# Designing a minibinder against an eL8/eL30/eS12/Gadd45 domain protein

The target is a ribosomal protein eL8/eL30/eS12/Gadd45 domain-containing protein from Bacillota. The sequence used here may be one domain of it.

Target sequence: MNRNWLNFLGLALSAGAVLTGEQLVVQAVQNKKVYLVIVAEDTGENTYKKVTDKCKFYNIPCIQKAQSDELGHALGKDFRKVVGITDPNFAKALVKKMDA

The site lies mainly on two helices. One, near the target's N-terminus, presents N4, N7, F8, L11, S14 and A15. The other, near its C-terminus, presents F90, A93 and K97. The binder is a 93-residue helical protein that meets this surface with helix 2, helix 3 and the loop between them.

Starting binder: MEEELKEAVRELIERFRDDPRKFVYVLAKLGAEIDFSEEEMEILDRIRRLFEKKLEVETLEKFAELYEAIEKRDPEKAKEFIETLKRLIKELQ

Here is the predicted structure of the unmutated complex.
């Protein structure tokens, strides 16, 4: 798997453009303050459905990718399951790097 | 390191010496616009850390290291890197 997007995610966090945690990200989805949501591949079914349903309702792109320990490590944490990107240009760049 | 790159990096450091959030934002914009390798992205993160510690000489030297890594892999991308950095500095004036 290409790790380049995970490295960029860490930089985006340092630039102040990343929210982590289900509750904060869902609130930001509802307020349309995020431009991309990433959900870890090992996220439980209830959390996955809740997050993806909210993203669909508010027309926010949602991608399931990486294990929660990979997301956590990129963000300086042990594990992270739900991540939101608050900068539209960084969100676009992340999607592009994920496809590379 | 090309004198053109050195001049641009010195301007970036001087302008944002007291605003590390904006310095990091420029690095993030570079990371968004340039397809860096994994090695190059790690060097970029090191640049961030050095600047946040106020280690300006080391920051400039690490930019030179980044440029050399890019040039070894893809000389056309190294030219793109310099031009993108210069443009981003102008956009923040």
């Amino acid at each position: 798997m290409n790790r380049n997007w995970l490295n960029f995610l860490g930089l985006a966090l340092s630039a102040g453009a990343v929210l982590t945690g289900e509750q904060l990200v869902v609130q930001a989805v509802q307020n349309k303050k995020v431009y991309l949501v990433i959900v870890a591949e090992d996220t439980g079914e209830n959390t996955y459905k809740k997050v993806t349903d909210k993203c669909k309702f508010y027309n926010i792109p949602c991608i399931q990718k990486a294990q929660s320990d990979e997301l956590g490590h990129a963000l300086g944490k042990d594990f992270r399951k739900v991540v939101g990107i608050t900068d539209p240009n960084f969100a676009k760049a992340l999607v592009k790097k994920m496809d590379a | 390191m090309e004198e053109e790159l050195k001049e641009a990096v010195r301007e970036l450091i001087e302008r944002f010496r007291d605003d590390p959030r904006k310095f990091v934002y420029v690095l993030a914009k570079l990371g968004a616009e340039i397809d860096f390798s994994e090695e190059e992205m790690e060097i970029l993160d090191r640049i961030r850390r050095l600047f946040e510690k106020k280690l300006e000489v080391e920051t400039l030297e690490k930019f030179a290291e980044l440029y050399e890594a890019i040039e070894k892999r893809d000389p056309e991308k190294a030219k793109e890197f310099i031009e993108t950095l210069k443009r981003l500095i102008k956009e923040l004036q």

All structures and all verdicts on binding here come from computation rather than experiment. Each design is made from the best one so far, called the parent, and compared with it. Swaps are always in the binder.

## K29→R

Binder K29, in helix 2, rests against target F90. Following K29→R, the target is predicted to be bound better than by the parent. Arginine keeps the same partner, so the contacts alone do not explain the gain, though its flat guanidinium group may suit an aromatic ring better than lysine's amine does. R29 is carried forward.

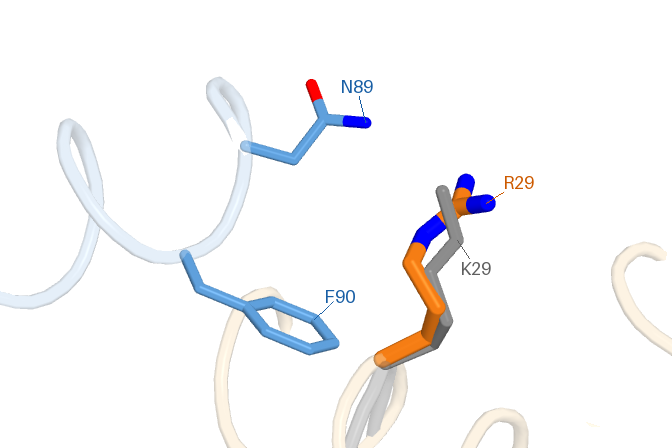
K29→R beside target N89 and F90, with the old side chain in gray, the new one in orange and target residues in blue. These views use one predicted model apiece and draw its polar contacts as dashes; a bond that most other predictions lack is treated as absent in the text.

## E2→S and D45→V

Neither binder E2, at the N-terminus, nor D45, in helix 3, has a lasting contact with the target. Under the two swaps, predicted affinity goes up. S2 stays out of the interface, but V45 meets target N7 and L11, and binder R48 now also leans on L11. Replacing a carboxylate with a nonpolar group beside a leucine is the likelier cause, although neither swap is tested alone. Both are carried forward.

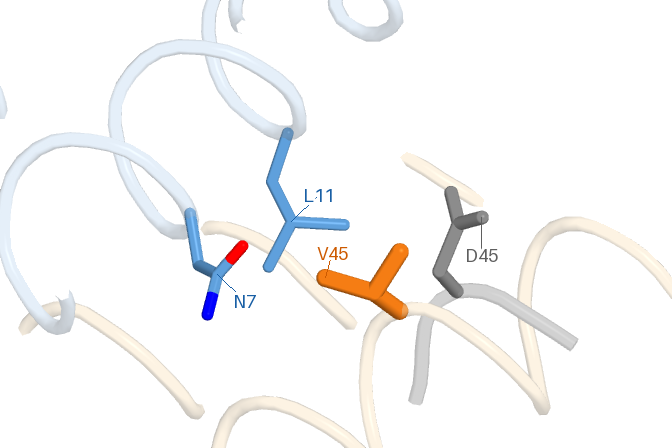
D45→V with target N7 and L11.

## A32→Q

Binder A32, in helix 2, sits against two target rings, F8 and F90. The computed interface for A32→Q is far worse than the parent's. Glutamine keeps F8 but trades F90 for target A93. A methyl group seems to fit between the rings, whereas a longer, polar side chain has to point elsewhere. A32 stays.

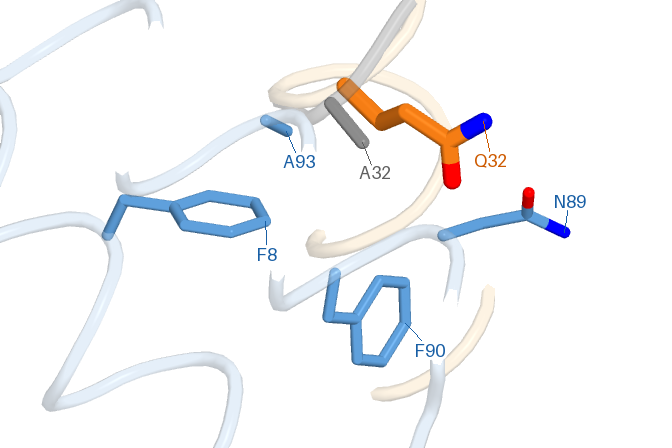
A32→Q among target F8, N89, F90 and A93.

## R21→K and I34→V

Binder R21, in helix 2, hydrogen bonds to the backbone of target S14 and lies against A15. Binder I34, in the loop, only grazes target K97. Following these swaps, the target is expected to be bound worse than by the parent. V34 grazes K97 as before, while K21 holds no lasting contact. Lysine keeps the charge but has less reach and fewer hydrogen bond donors, which plausibly explains the loss, though the paired swap leaves room for doubt. Neither is kept.

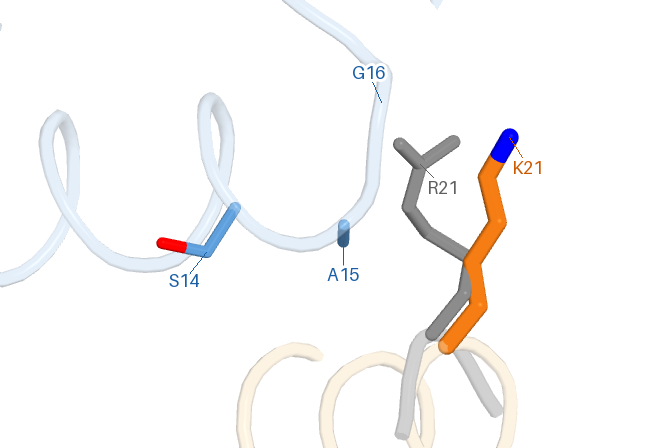
R21→K near target S14, A15 and G16.

## I82→V

Binder I82 lies in helix 5, out of contact with the target. Under I82→V, predicted affinity holds steady. Valine makes no contact either, and one carbon fewer here seems to leave the binding face undisturbed. The parent stays.

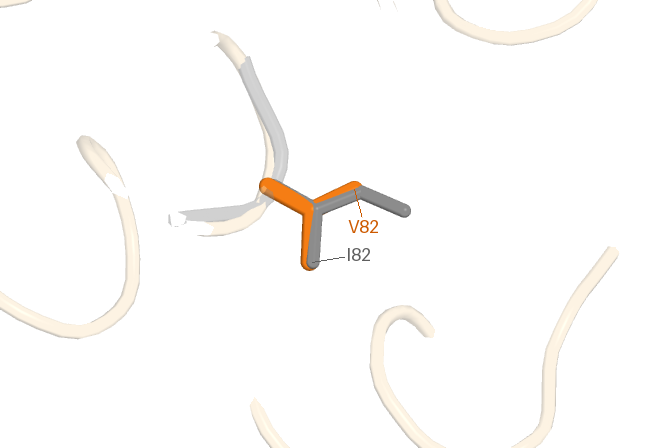
I82→V, with no target residue close enough to draw.

## A32→K and R48→S

Binder A32 touches target F8 and F90, and R48, in helix 3, leans on target L11. The modelled interface for this pair is far worse than the parent's.

K32 leaves both rings for target N89 and A93, and S48 only brushes L11. Binder A28 loses L11 and R29 loses F90, and a new hydrogen bond from binder E52 to target S14 does not make up for it. As with glutamine, a long side chain at 32 probably unseats helix 2, but shortening R48 may share the blame. Both swaps are dropped.

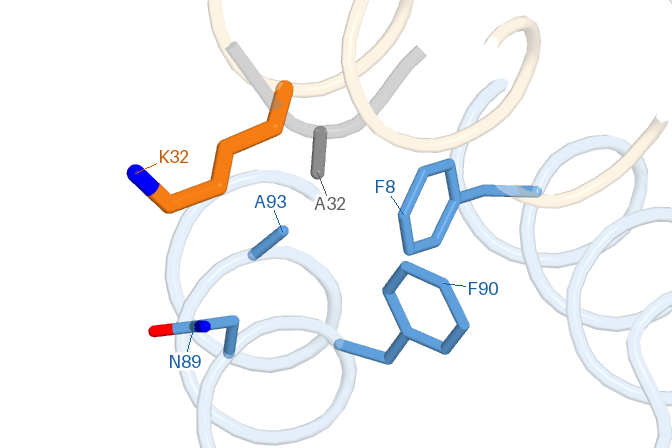
A32→K with target F8, N89, F90 and A93.

## I34→T

Binder I34 makes only glancing contact with target K97. Following I34→T, the target is predicted to be bound about as well as by the parent. Threonine touches K97 just as lightly. Tolerance of a smaller, polar residue suggests that this side chain adds little, and that R21→K caused the earlier decline with I34→V. The parent is retained.

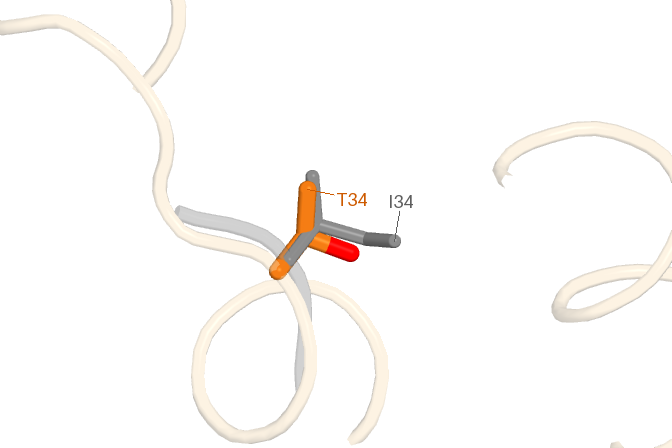
I34→T, with no target residue near enough to be shown.

## L44→I

Binder L44, in helix 3, lies against target L11. Under L44→I, predicted affinity goes down sharply. Isoleucine still reaches L11, but the neighboring V45 loses both N7 and L11. The two side chains are isomers, so shape is the likely issue: branching next to the backbone may shift how helix 3 settles on the target. L44 stays.

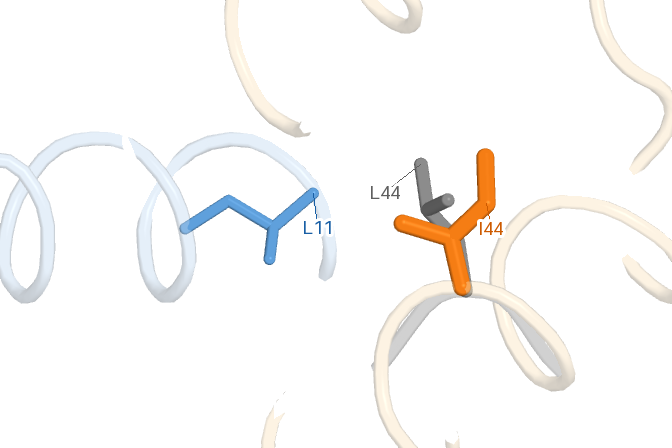
L44→I next to target L11.

## V24→E

Binder V24, in helix 2, contacts target S14 and A15. The computed interface for V24→E is about equal to the parent's. Glutamate keeps S14 and gives up A15. A charge is tolerated, which suggests a partly exposed position at the rim of the site. The swap is not carried forward.

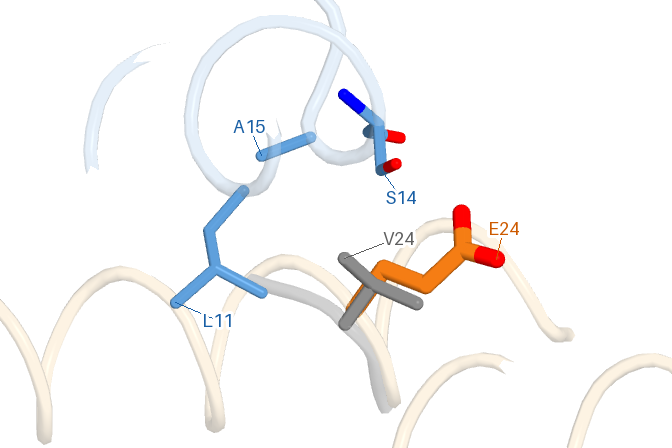
V24→E alongside target L11, S14 and A15.

## R21→K and A69→K

Binder R21 bonds to the target's S14 backbone and touches A15, while A69, in helix 4, touches nothing on the target. Following the two swaps, the target is expected to be bound worse than by the parent. K69 makes no contact, and K21 only skims S14, without the hydrogen bond. Two designs with different second swaps now lose the same contacts and decline, which points to arginine itself mattering at 21. The parent stays.

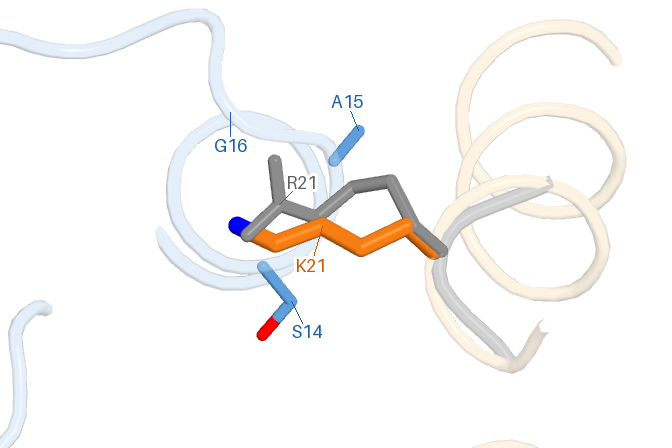
R21→K with target S14, A15 and G16.

## G31→S

Binder G31, in helix 2, hydrogen bonds to target K97 through its backbone. Under G31→S, predicted affinity goes down. Serine keeps that bond and adds a contact with target F8, and binder V24 picks up L11. However, A32 loses F90 and V45 loses L11. Even a small side chain here may nudge the binder off its seat. G31 stays.

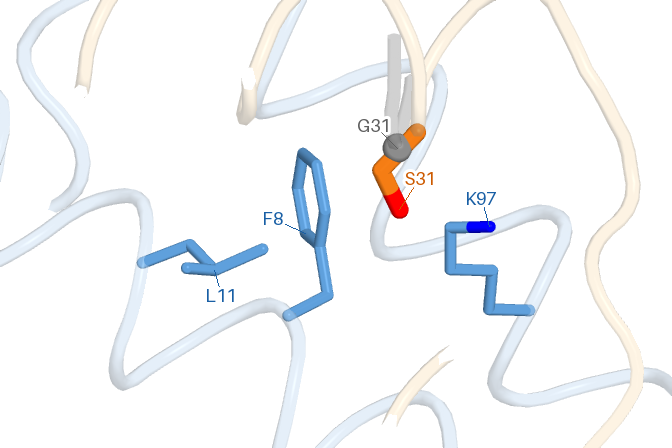
G31→S among target F8, L11 and K97.

## V24→F

In the parent, binder V24 still touches target S14 and A15. The modelled interface for V24→F is better than the parent's. Phenylalanine contacts S14 and gives up A15, just as glutamate does, so the list of partners does not explain the gain. A broad ring may cover this rim more fully than either valine or glutamate. F24 is carried forward.

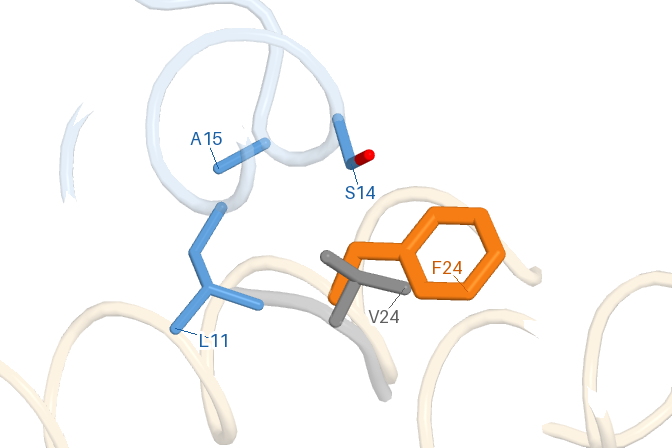
V24→F beside target L11, S14 and A15.

## F36→L

Binder F36, in the loop, makes a backbone hydrogen bond to target N4. Following F36→L, the target is predicted to be bound about as well as by the parent. The bond survives, as suits a main-chain interaction, and binder M41 gains a contact with target F8 to no evident benefit. The parent is retained.

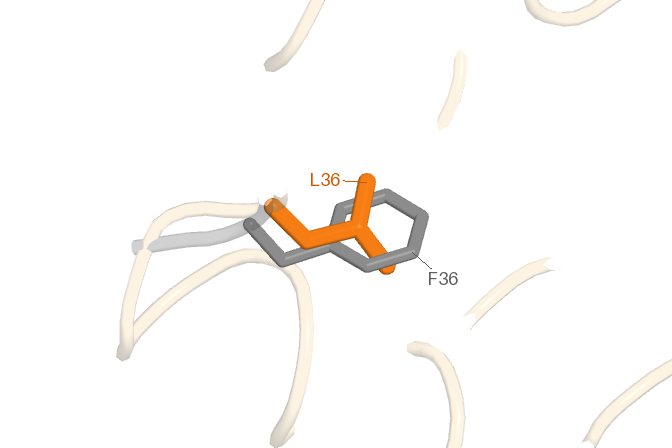
F36→L, with no target residue close enough to draw.

## Q93→A

Binder Q93 is the last residue of the chain and has no lasting target contact. Under Q93→A, predicted affinity holds steady. Alanine also stays clear of the target, so this end probably plays little part in the interface. The swap is not kept.

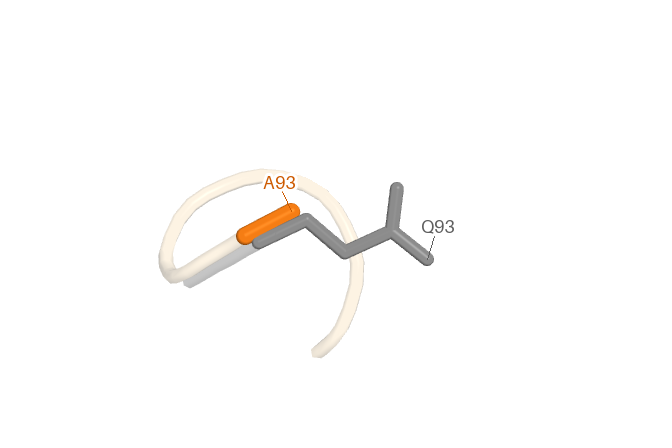
Q93→A, with no target residue within drawing range.

## T84→V

Binder T84, in helix 5, does not engage the target. The computed interface for T84→V is about equal to the parent's. Valine replaces a hydroxyl with a methyl and likewise makes no contact, which presumably accounts for the unchanged result. The parent stays.

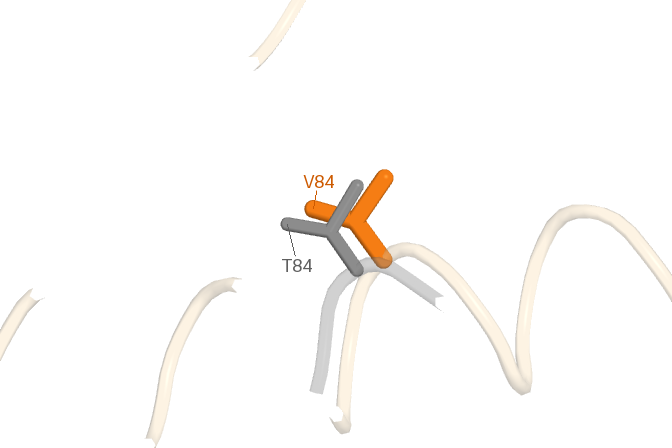
T84→V, with no target residue near enough to be shown.

## A32→F and L44→F

Binder A32 sits against target F8 and F90, and L44 against target L11. Following both swaps, the target is expected to be bound far worse than by the parent.

The new rings touch more of the target. F32 reaches F8, L11, F90, A93 and L94, F44 reaches L11 and S14, and binder M41 gains F8. Yet the hydrogen bonds from binder R21 to S14 and from binder F36 to N4 vanish, as does binder Y25's contact with A15. Bulk in the center probably lifts the edges apart, though the effect cannot be assigned to either swap. Neither is kept.

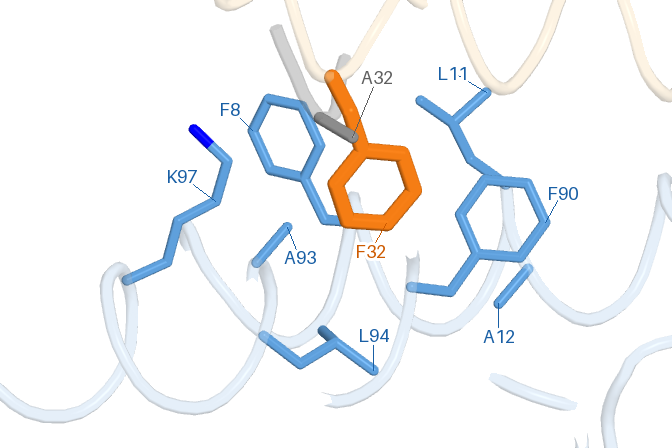
A32→F with target F8, L11, A12, F90, A93, L94 and K97.

## The resulting design

The best design carries E2→S, V24→F, K29→R and D45→V. It is predicted to bind far better than the starting binder, and its interface is modelled with confidence.

Final binder: MSEELKEAVRELIERFRDDPRKFFYVLARLGAEIDFSEEEMEILVRIRRLFEKKLEVETLEKFAELYEAIEKRDPEKAKEFIETLKRLIKELQ

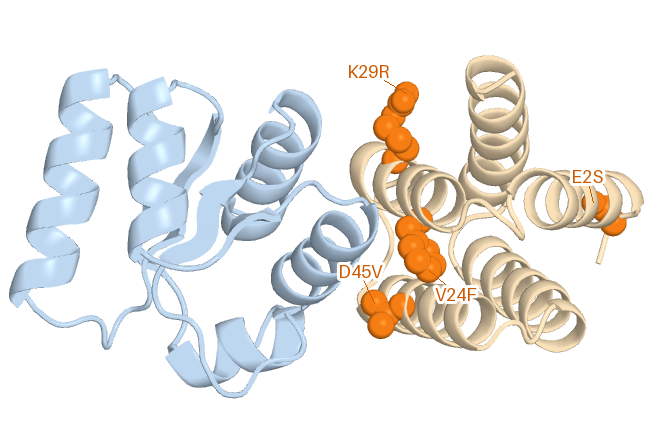
The whole final complex, with the target in pale blue, the binder in pale orange and the side chains that differ from the start as orange spheres.

## What this target wants from a binder

The predictions favor a close, nonpolar fit around target F8, L11 and F90. Binder A28 and A32 provide small side chains in the center, with glycine preferred to serine at 31. Y25 and R29 also cover F90, where arginine does better than lysine. On helix 3, L11 is met by leucine at 44, valine at 45 and R48, while M41 lies against target N4 and N7.

At the edges, the models favor keeping the hydrogen bonds: binder R21 and R48 to target S14, the G31 backbone to target K97, and the F36 backbone to target N4. Rim position 24 accepts a charge but does best with phenylalanine among the residues tried. The conservative or small swaps tried at binder 34, 36, 82, 84 and 93 make little predicted difference on their own.

The predictions argue against larger side chains at 31 and 32, isoleucine at 44, and probably lysine at 21. Extra contacts in the center are not favored when they cost the bonds at the edges.